Student: The target is a bacterial RHS repeat protein.

Target sequence: MIYTRQRKRTQLPGGYFHLQEERSKTRVSGYGHGDHIKLKDEYGNIWRGSATRNPDNSVAYRFRDGQGRTLTGVSDNVAVTLRDEKGNTWKGVVD

Starting minibinder: SSEELARAAARVYREVTRELRAQGYDPGSPAYDRALDREGNNRMIPILAGYSEDEYERAFELLKREDPAAADMLIDAYLDLIGELHRARRRQ

The predicted pose of the binder on its target:
Amino acid sequence: MIYTRQRKRTQLPGGYFHLQEERSKTRVSGYGHGDHIKLKDEYGNIWRGSATRNPDNSVAYRFRDGQGRTLTGVSDNVAVTLRDEKGNTWKGVVD
Amino acid sequence: SSEELARAAARVYREVTRELRAQGYDPGSPAYDRALDREGNNRMIPILAGYSEDEYERAFELLKREDPAAADMLIDAYLDLIGELHRARRRQ
């Protein structure tokens, strides 16, 4: 039997996200709860995203900003590595 | 109740967007998006502090089908609230 309505939508890792694009040094930070995550950069631009737990216990992240830019990648617990659609690397932590 | 929270979020969203447009913000601009986020949080966080996590989740479910923009504002405010609470606990 499969539960189609997840009572545990909030079982994904929450916490504080702090990420930086390696080339430009642009920083984003924010908080996540359940599968919803909100980040803001230094200029107040908002990145909204979601998290999905993979079978190997890693967490996949996907973010979008108001201009349609995207970030995707995975975390192995604390360390997060994401790529944008141009191939730039963003790295940081979930604390 | 969750219905009260959903109605409050919808009301706040409409009030804030009306006020920002009256101030001359362009709804398609980054400045509008930042102002909406700031004003929505300022009004919603005190309201949200009076509701449980379960009430928040149910209010979001009620809104997302009928008023997705207000639902987005509600999520945004909730995430900022838990961030404020988390930072306050770390200082202690």

Tutor: All the structures and outcomes here are computed predictions about the interface, not measurements.

Student: What happens with R34V and R90P in the binder?

Tutor: Predicted affinity falls. Originally, Arg34 rests on target Gly44 and Arg90 forms a salt bridge with target Asp95, but the mutant cannot be placed reliably. Losing that charge pair could matter, as could putting proline in a helix.

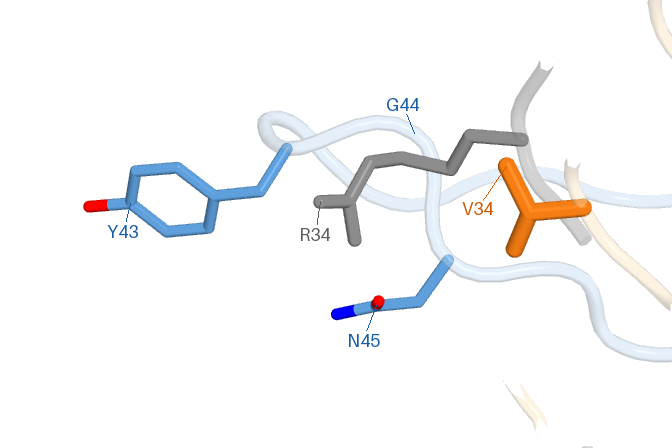
R34V near target Tyr43, Gly44 and Asn45, with the old side chain gray, the new one orange and target residues blue. Each close-up shows one of several predicted models, with close polar atoms joined by dashes; the description keeps to bonds found in a majority of the models.

Student: And D72Q?

Tutor: It scores above the start and becomes the baseline. Asp72 has no steady partner, while Gln72 grazes target Arg48, perhaps because it reaches farther.

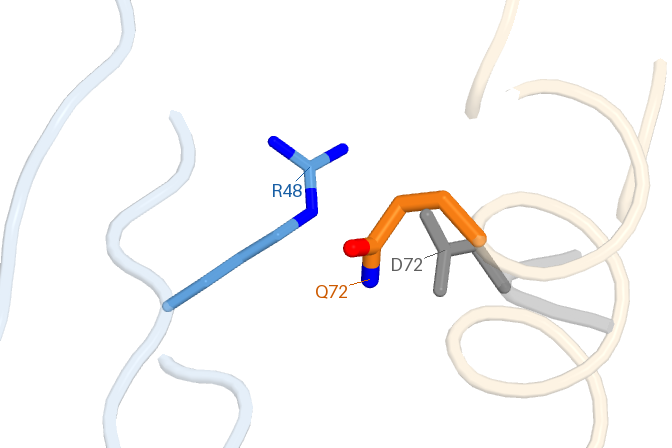
D72Q beside target Arg48.

Student: What about Q72D with R87W?

Tutor: The modelled interaction gets weaker. Gln72 and Arg87 lightly touch target Arg48 and Tyr16, respectively. The mutant's placement is uncertain, so I cannot say what tryptophan does there.

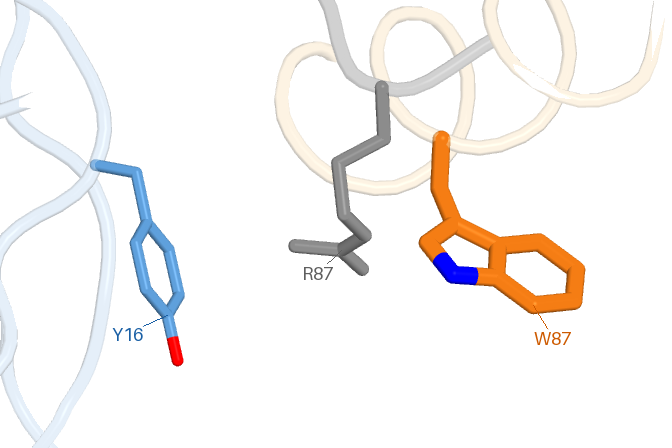
R87W beside target Tyr16.

Student: G40K and L79M?

Tutor: Predicted affinity falls sharply, and no dependable pose emerges. Gly40 has no steady contact, whereas Leu79 nestles against target Gly32, His33, His36, Ile37 and Lys38. Either added bulk at 40 or altered packing at 79 could be responsible.

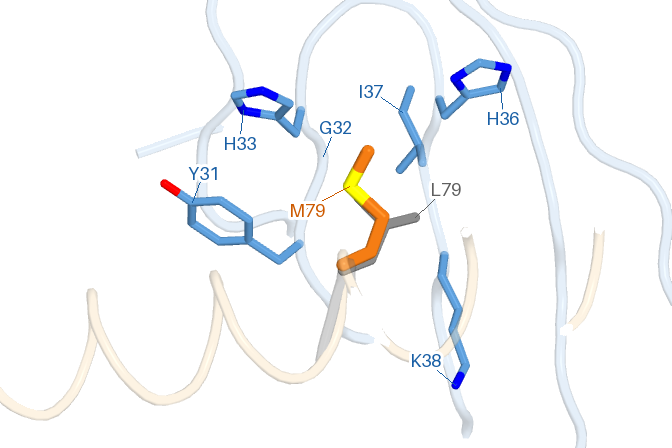
L79M, overlaid on the baseline pose, with target Tyr31, His36, Ile37 and Lys38.

Student: How do A49L and F60K fare?

Tutor: The modelled interaction gets stronger, and both are kept. Position 49 has no steady contact before or after, while Lys60 brushes target His36. Elsewhere, binder Glu53 and Asp54 gain salt bridges to target Arg9 and Arg7, and binder Lys64 hydrogen-bonds to target His36, though some contacts with target Gly32 and His33 go. The benefit may be indirect, and neither mutation can take sole credit.

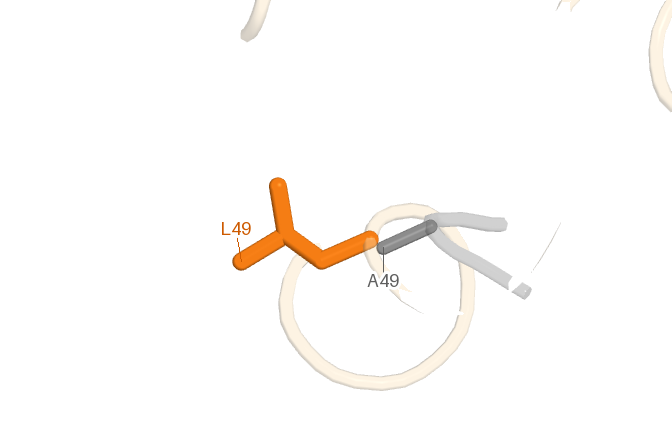
A49L, with no target residue near enough to draw.

Student: L48F with D80W?

Tutor: This mutant scores below the baseline. Phe48 gains packing against target Ile2, but Trp80 only leans on target Lys40, where Asp80 pairs with both that lysine and target Lys38. Salt bridges to target Arg7 and Arg9 also disappear. The new contacts apparently cannot replace the charge pairs.

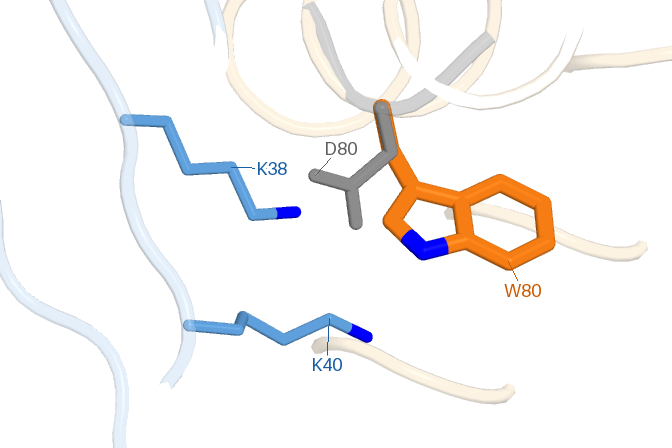
D80W beside target Lys38 and Lys40.

Student: And D80W with P30H?

Tutor: Predicted affinity falls steeply, leaving no trustworthy pose. The mutations remove Pro30, which sits against target Gln67, and again the acid that pairs with the target's two lysines. Both losses may contribute.

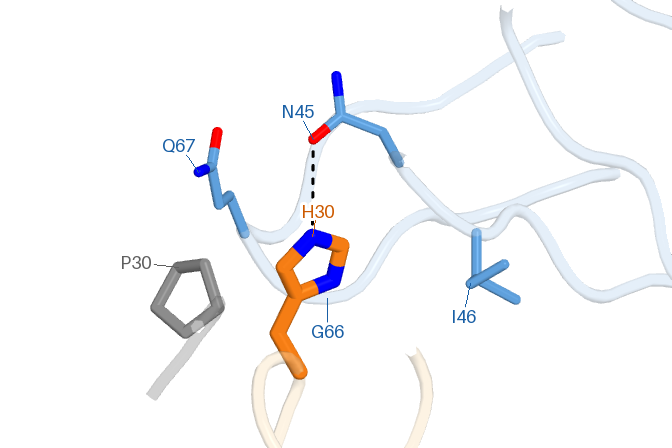
P30H near target Asn45, Ile46, Gly66 and Gln67.

Student: What do R34F and E57L do?

Tutor: The modelled interaction gets much weaker. Arg34 hydrogen-bonds to target Asn45, whereas Phe34 merely skims target Gly44 and Ile46. Leu57 loses the glutamate's salt bridge to target Arg9. Both sites seem to suit polar side chains.

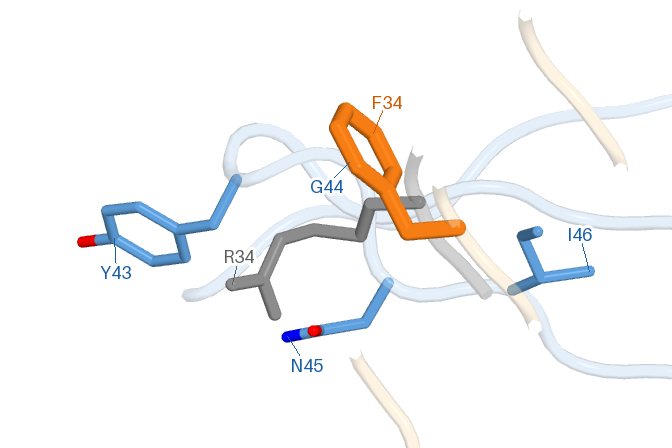
R34F near target Gly44, Asn45 and Ile46.

Student: R34A alone?

Tutor: It scores below the baseline. Alanine loses the contacts with target Gly44 and Asn45, and salt bridges elsewhere rearrange. This single mutation suggests that arginine's reach and hydrogen bonding matter.

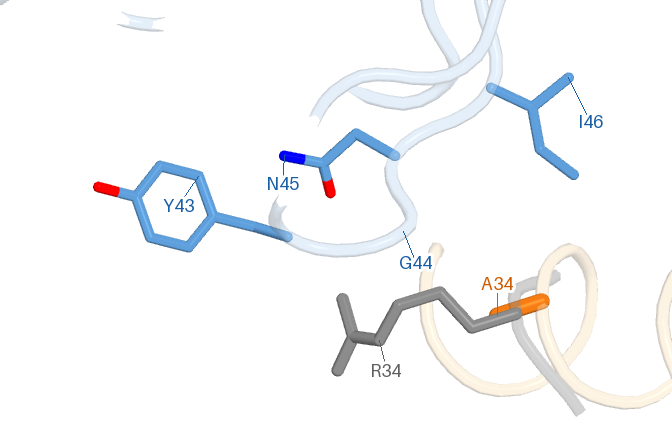
R34A near target Gly44, Asn45 and Ile46.

Student: How about H86E?

Tutor: Predicted affinity is about level, so His86 stays. Histidine lies against target Tyr16 and glutamate against target Tyr31, possibly an even trade.

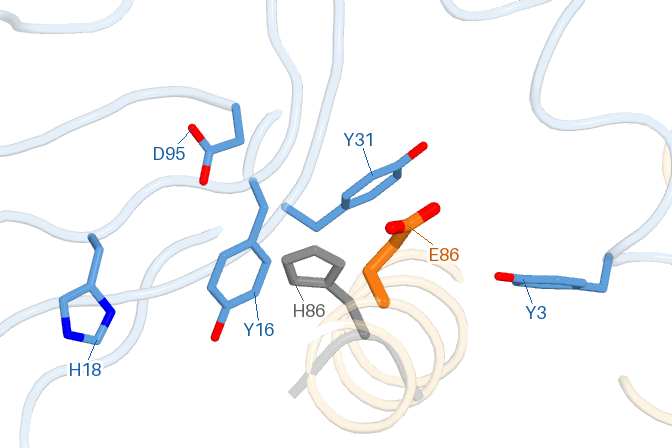
H86E among target Tyr16, Tyr31 and Asp95.

Student: R89K?

Tutor: It roughly ties with the baseline and is not kept. Arg89 only grazes target Ile2, and lysine has no steady partner. Salt bridges to target Arg7 and Arg9 vanish too, so they may count for little.

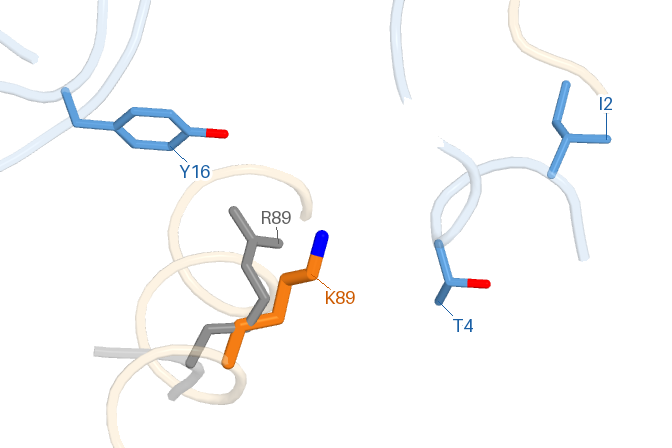
R89K near target Ile2, Thr4 and Tyr16.

Student: D33Q together with L79M?

Tutor: That scores far below the baseline, with no reliable placement. Asp33 lightly touches target Ile46 and Gly66, while Leu79 fits against target Tyr31, His36, Ile37 and Lys38. These contacts don't reveal which mutation is responsible.

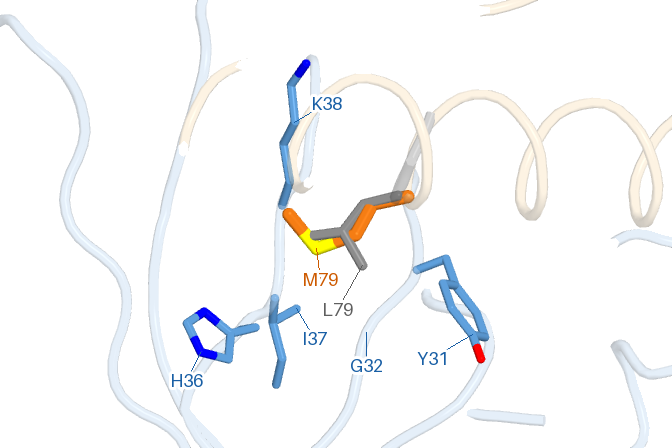
L79M among target Tyr31, His36, Ile37 and Lys38.

Student: What about N41M and I82L?

Tutor: Predicted affinity rises, making this the baseline. Asn41 brushes target Lys38 and Lys40, and Met41 only the latter. Leu82 keeps isoleucine's contact with target Tyr31 but leaves target Tyr16. The pose shifts, and binder Arg34, His86 and Arg87 gain packing against target Asn45, Tyr31 and Tyr16, respectively. That resettling may explain the pair's gain.

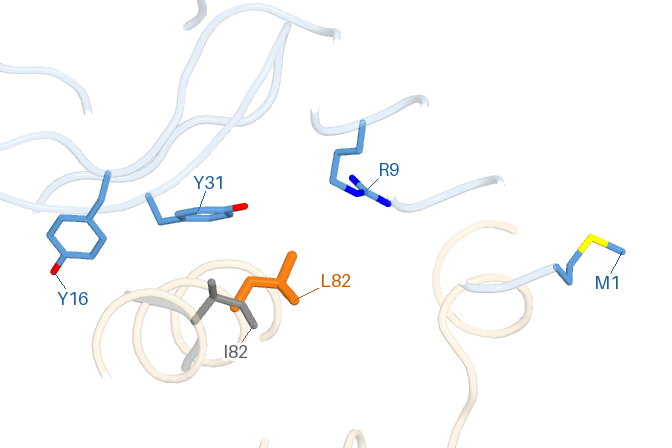
I82L near target Met1, Arg9, Tyr16 and Tyr31.

Student: And L79M by itself?

Tutor: The modelled interaction hardly changes, and Leu79 stays. Methionine keeps target His36 and Lys38 and trades target Ile37 for Tyr31. This points toward G40K and D33Q in the earlier pairs, although those have different baselines.

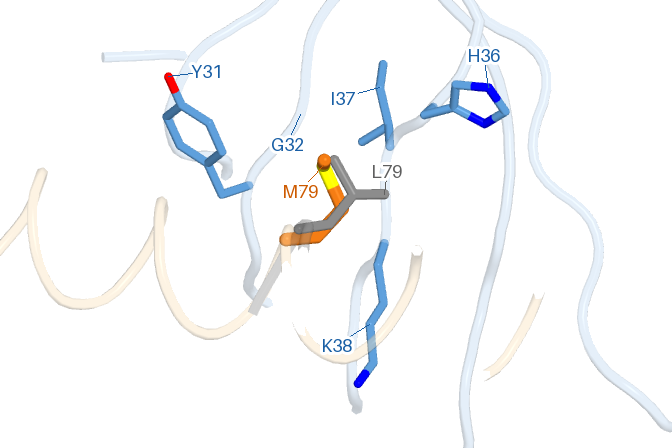
L79M beside target Tyr31, His36, Ile37 and Lys38.

Student: G83D?

Tutor: Predicted affinity falls a long way. Gly83 just touches target Tyr16 and Tyr31. Aspartate meets target Gly30 instead, and binder His86 and Arg87 lose packing against those tyrosines. A side chain here probably crowds the patch.

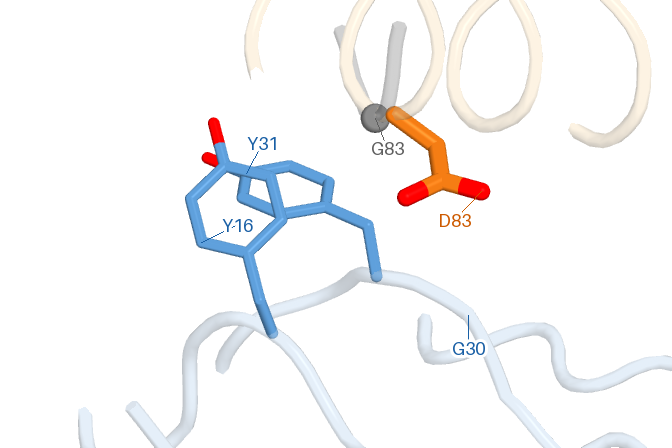
G83D near target Tyr16, Gly30 and Tyr31.

Student: Q72D plus L79M?

Tutor: The mutant scores far below the baseline. Gln72 rests against target Arg48, but Asp72 has no steady contact, despite its opposite charge. Met79 retains target His36 and Lys38. Since L79M alone is neutral, Q72D is the likely cause.

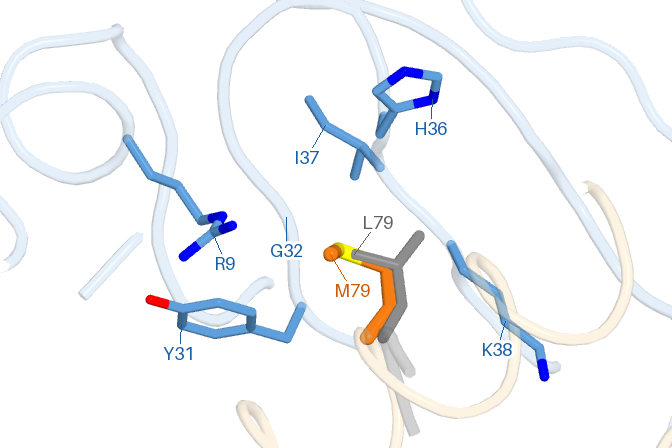
L79M with target Tyr31, His36, Ile37 and Lys38.

Student: What does L79I do?

Tutor: The modelled interaction gets weaker. Isoleucine exchanges target Ile37 for Tyr31, and binder Arg34 loses its packing against target Asn45. Methionine makes the same exchange harmlessly, so isoleucine's branching near the backbone may be the trouble.

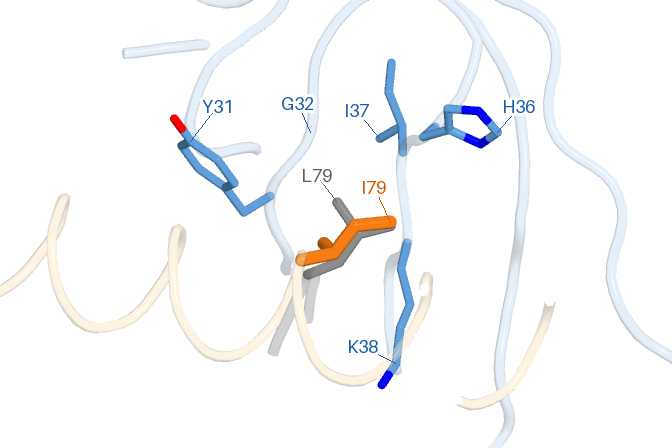
L79I among target Tyr31, His36, Ile37 and Lys38.

Student: R34L and H86I?

Tutor: Predicted affinity falls heavily, and the pose is uncertain. Arg34 hydrogen-bonds to target Asn45, while His86 lies against target Tyr16 and Tyr31 and bonds to the backbone of target Asp95. Neither new side chain can form hydrogen bonds, which may explain the drop.

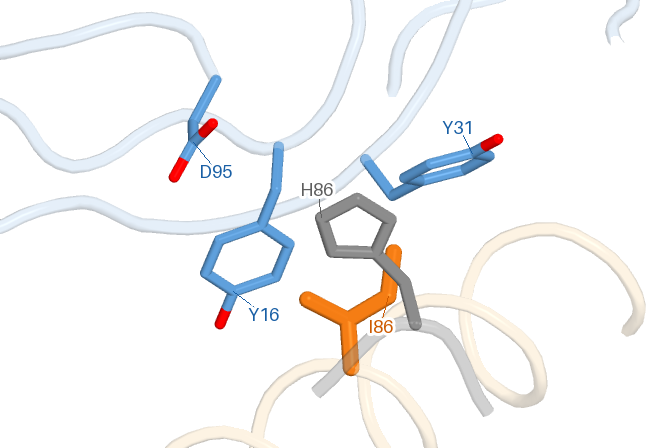
H86I near target Tyr16, Tyr31 and Asp95.

Student: G83Q with H86E?

Tutor: The modelled interaction gets far weaker. Gln83 hydrogen-bonds to target Tyr16 and packs more extensively than glycine, but binder Arg87 loses that tyrosine. Glu86 keeps both target tyrosines yet lacks histidine's bond to target Asp95. Crowding at 83 would fit G83D too, though H86E, neutral on an earlier baseline, may cost more here.

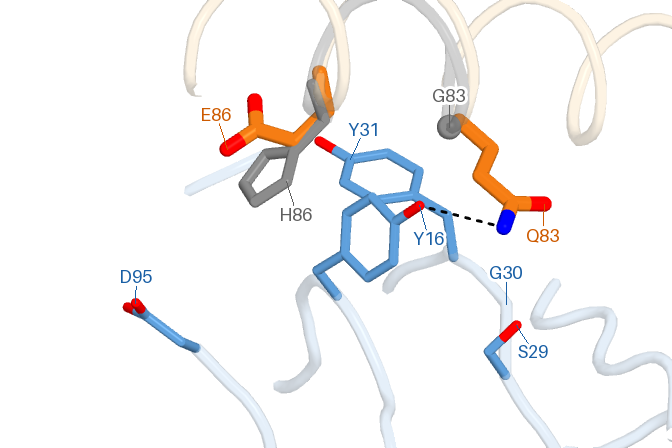
G83Q and H86E near target Tyr16, Gly30, Tyr31 and Asp95.

Student: Which design ranks highest overall?

Tutor: The one carrying N41M, A49L, F60K, D72Q and I82L. It scores far above the start, with a confidently predicted interface.

Its sequence: SSEELARAAARVYREVTRELRAQGYDPGSPAYDRALDREGMNRMIPILLGYSEDEYERAKELLKREDPAAAQMLIDAYLDLLGELHRARRRQ

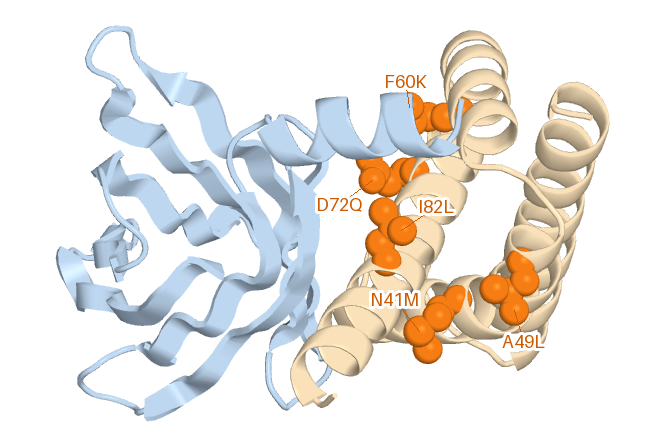
The final complex, with the target pale blue, the binder pale orange and side chains that differ from the start as orange spheres.

Student: So what does this target want from a binder?

Tutor: The predictions favor acids facing the target's basic strands. Binder Asp37 and Asp80 pair with target Lys38 and Lys40, and binder Asp76 with target Arg48, though no mutant isolates these acids. Position 72, also beside that arginine, prefers glutamine to aspartate. Binder position 34 favors arginine, which reaches target Gly44 and Asn45.

Along the binder's fourth helix, leucine or methionine suits position 79, against target His36 and Lys38. Binder Leu82, His86 and Arg87 cover target Tyr16 and Tyr31, with Gly83 apparently leaving them room, and binder Arg90 pairs with target Asp95.

The predictions argue against larger residues at 83, isoleucine at 79 and nonpolar replacements at 34, and, less certainly, tryptophan at 80 or proline at 90. They also reward some mutations with little direct contact, so the fit of the whole binder seems to matter alongside each side chain's own partners.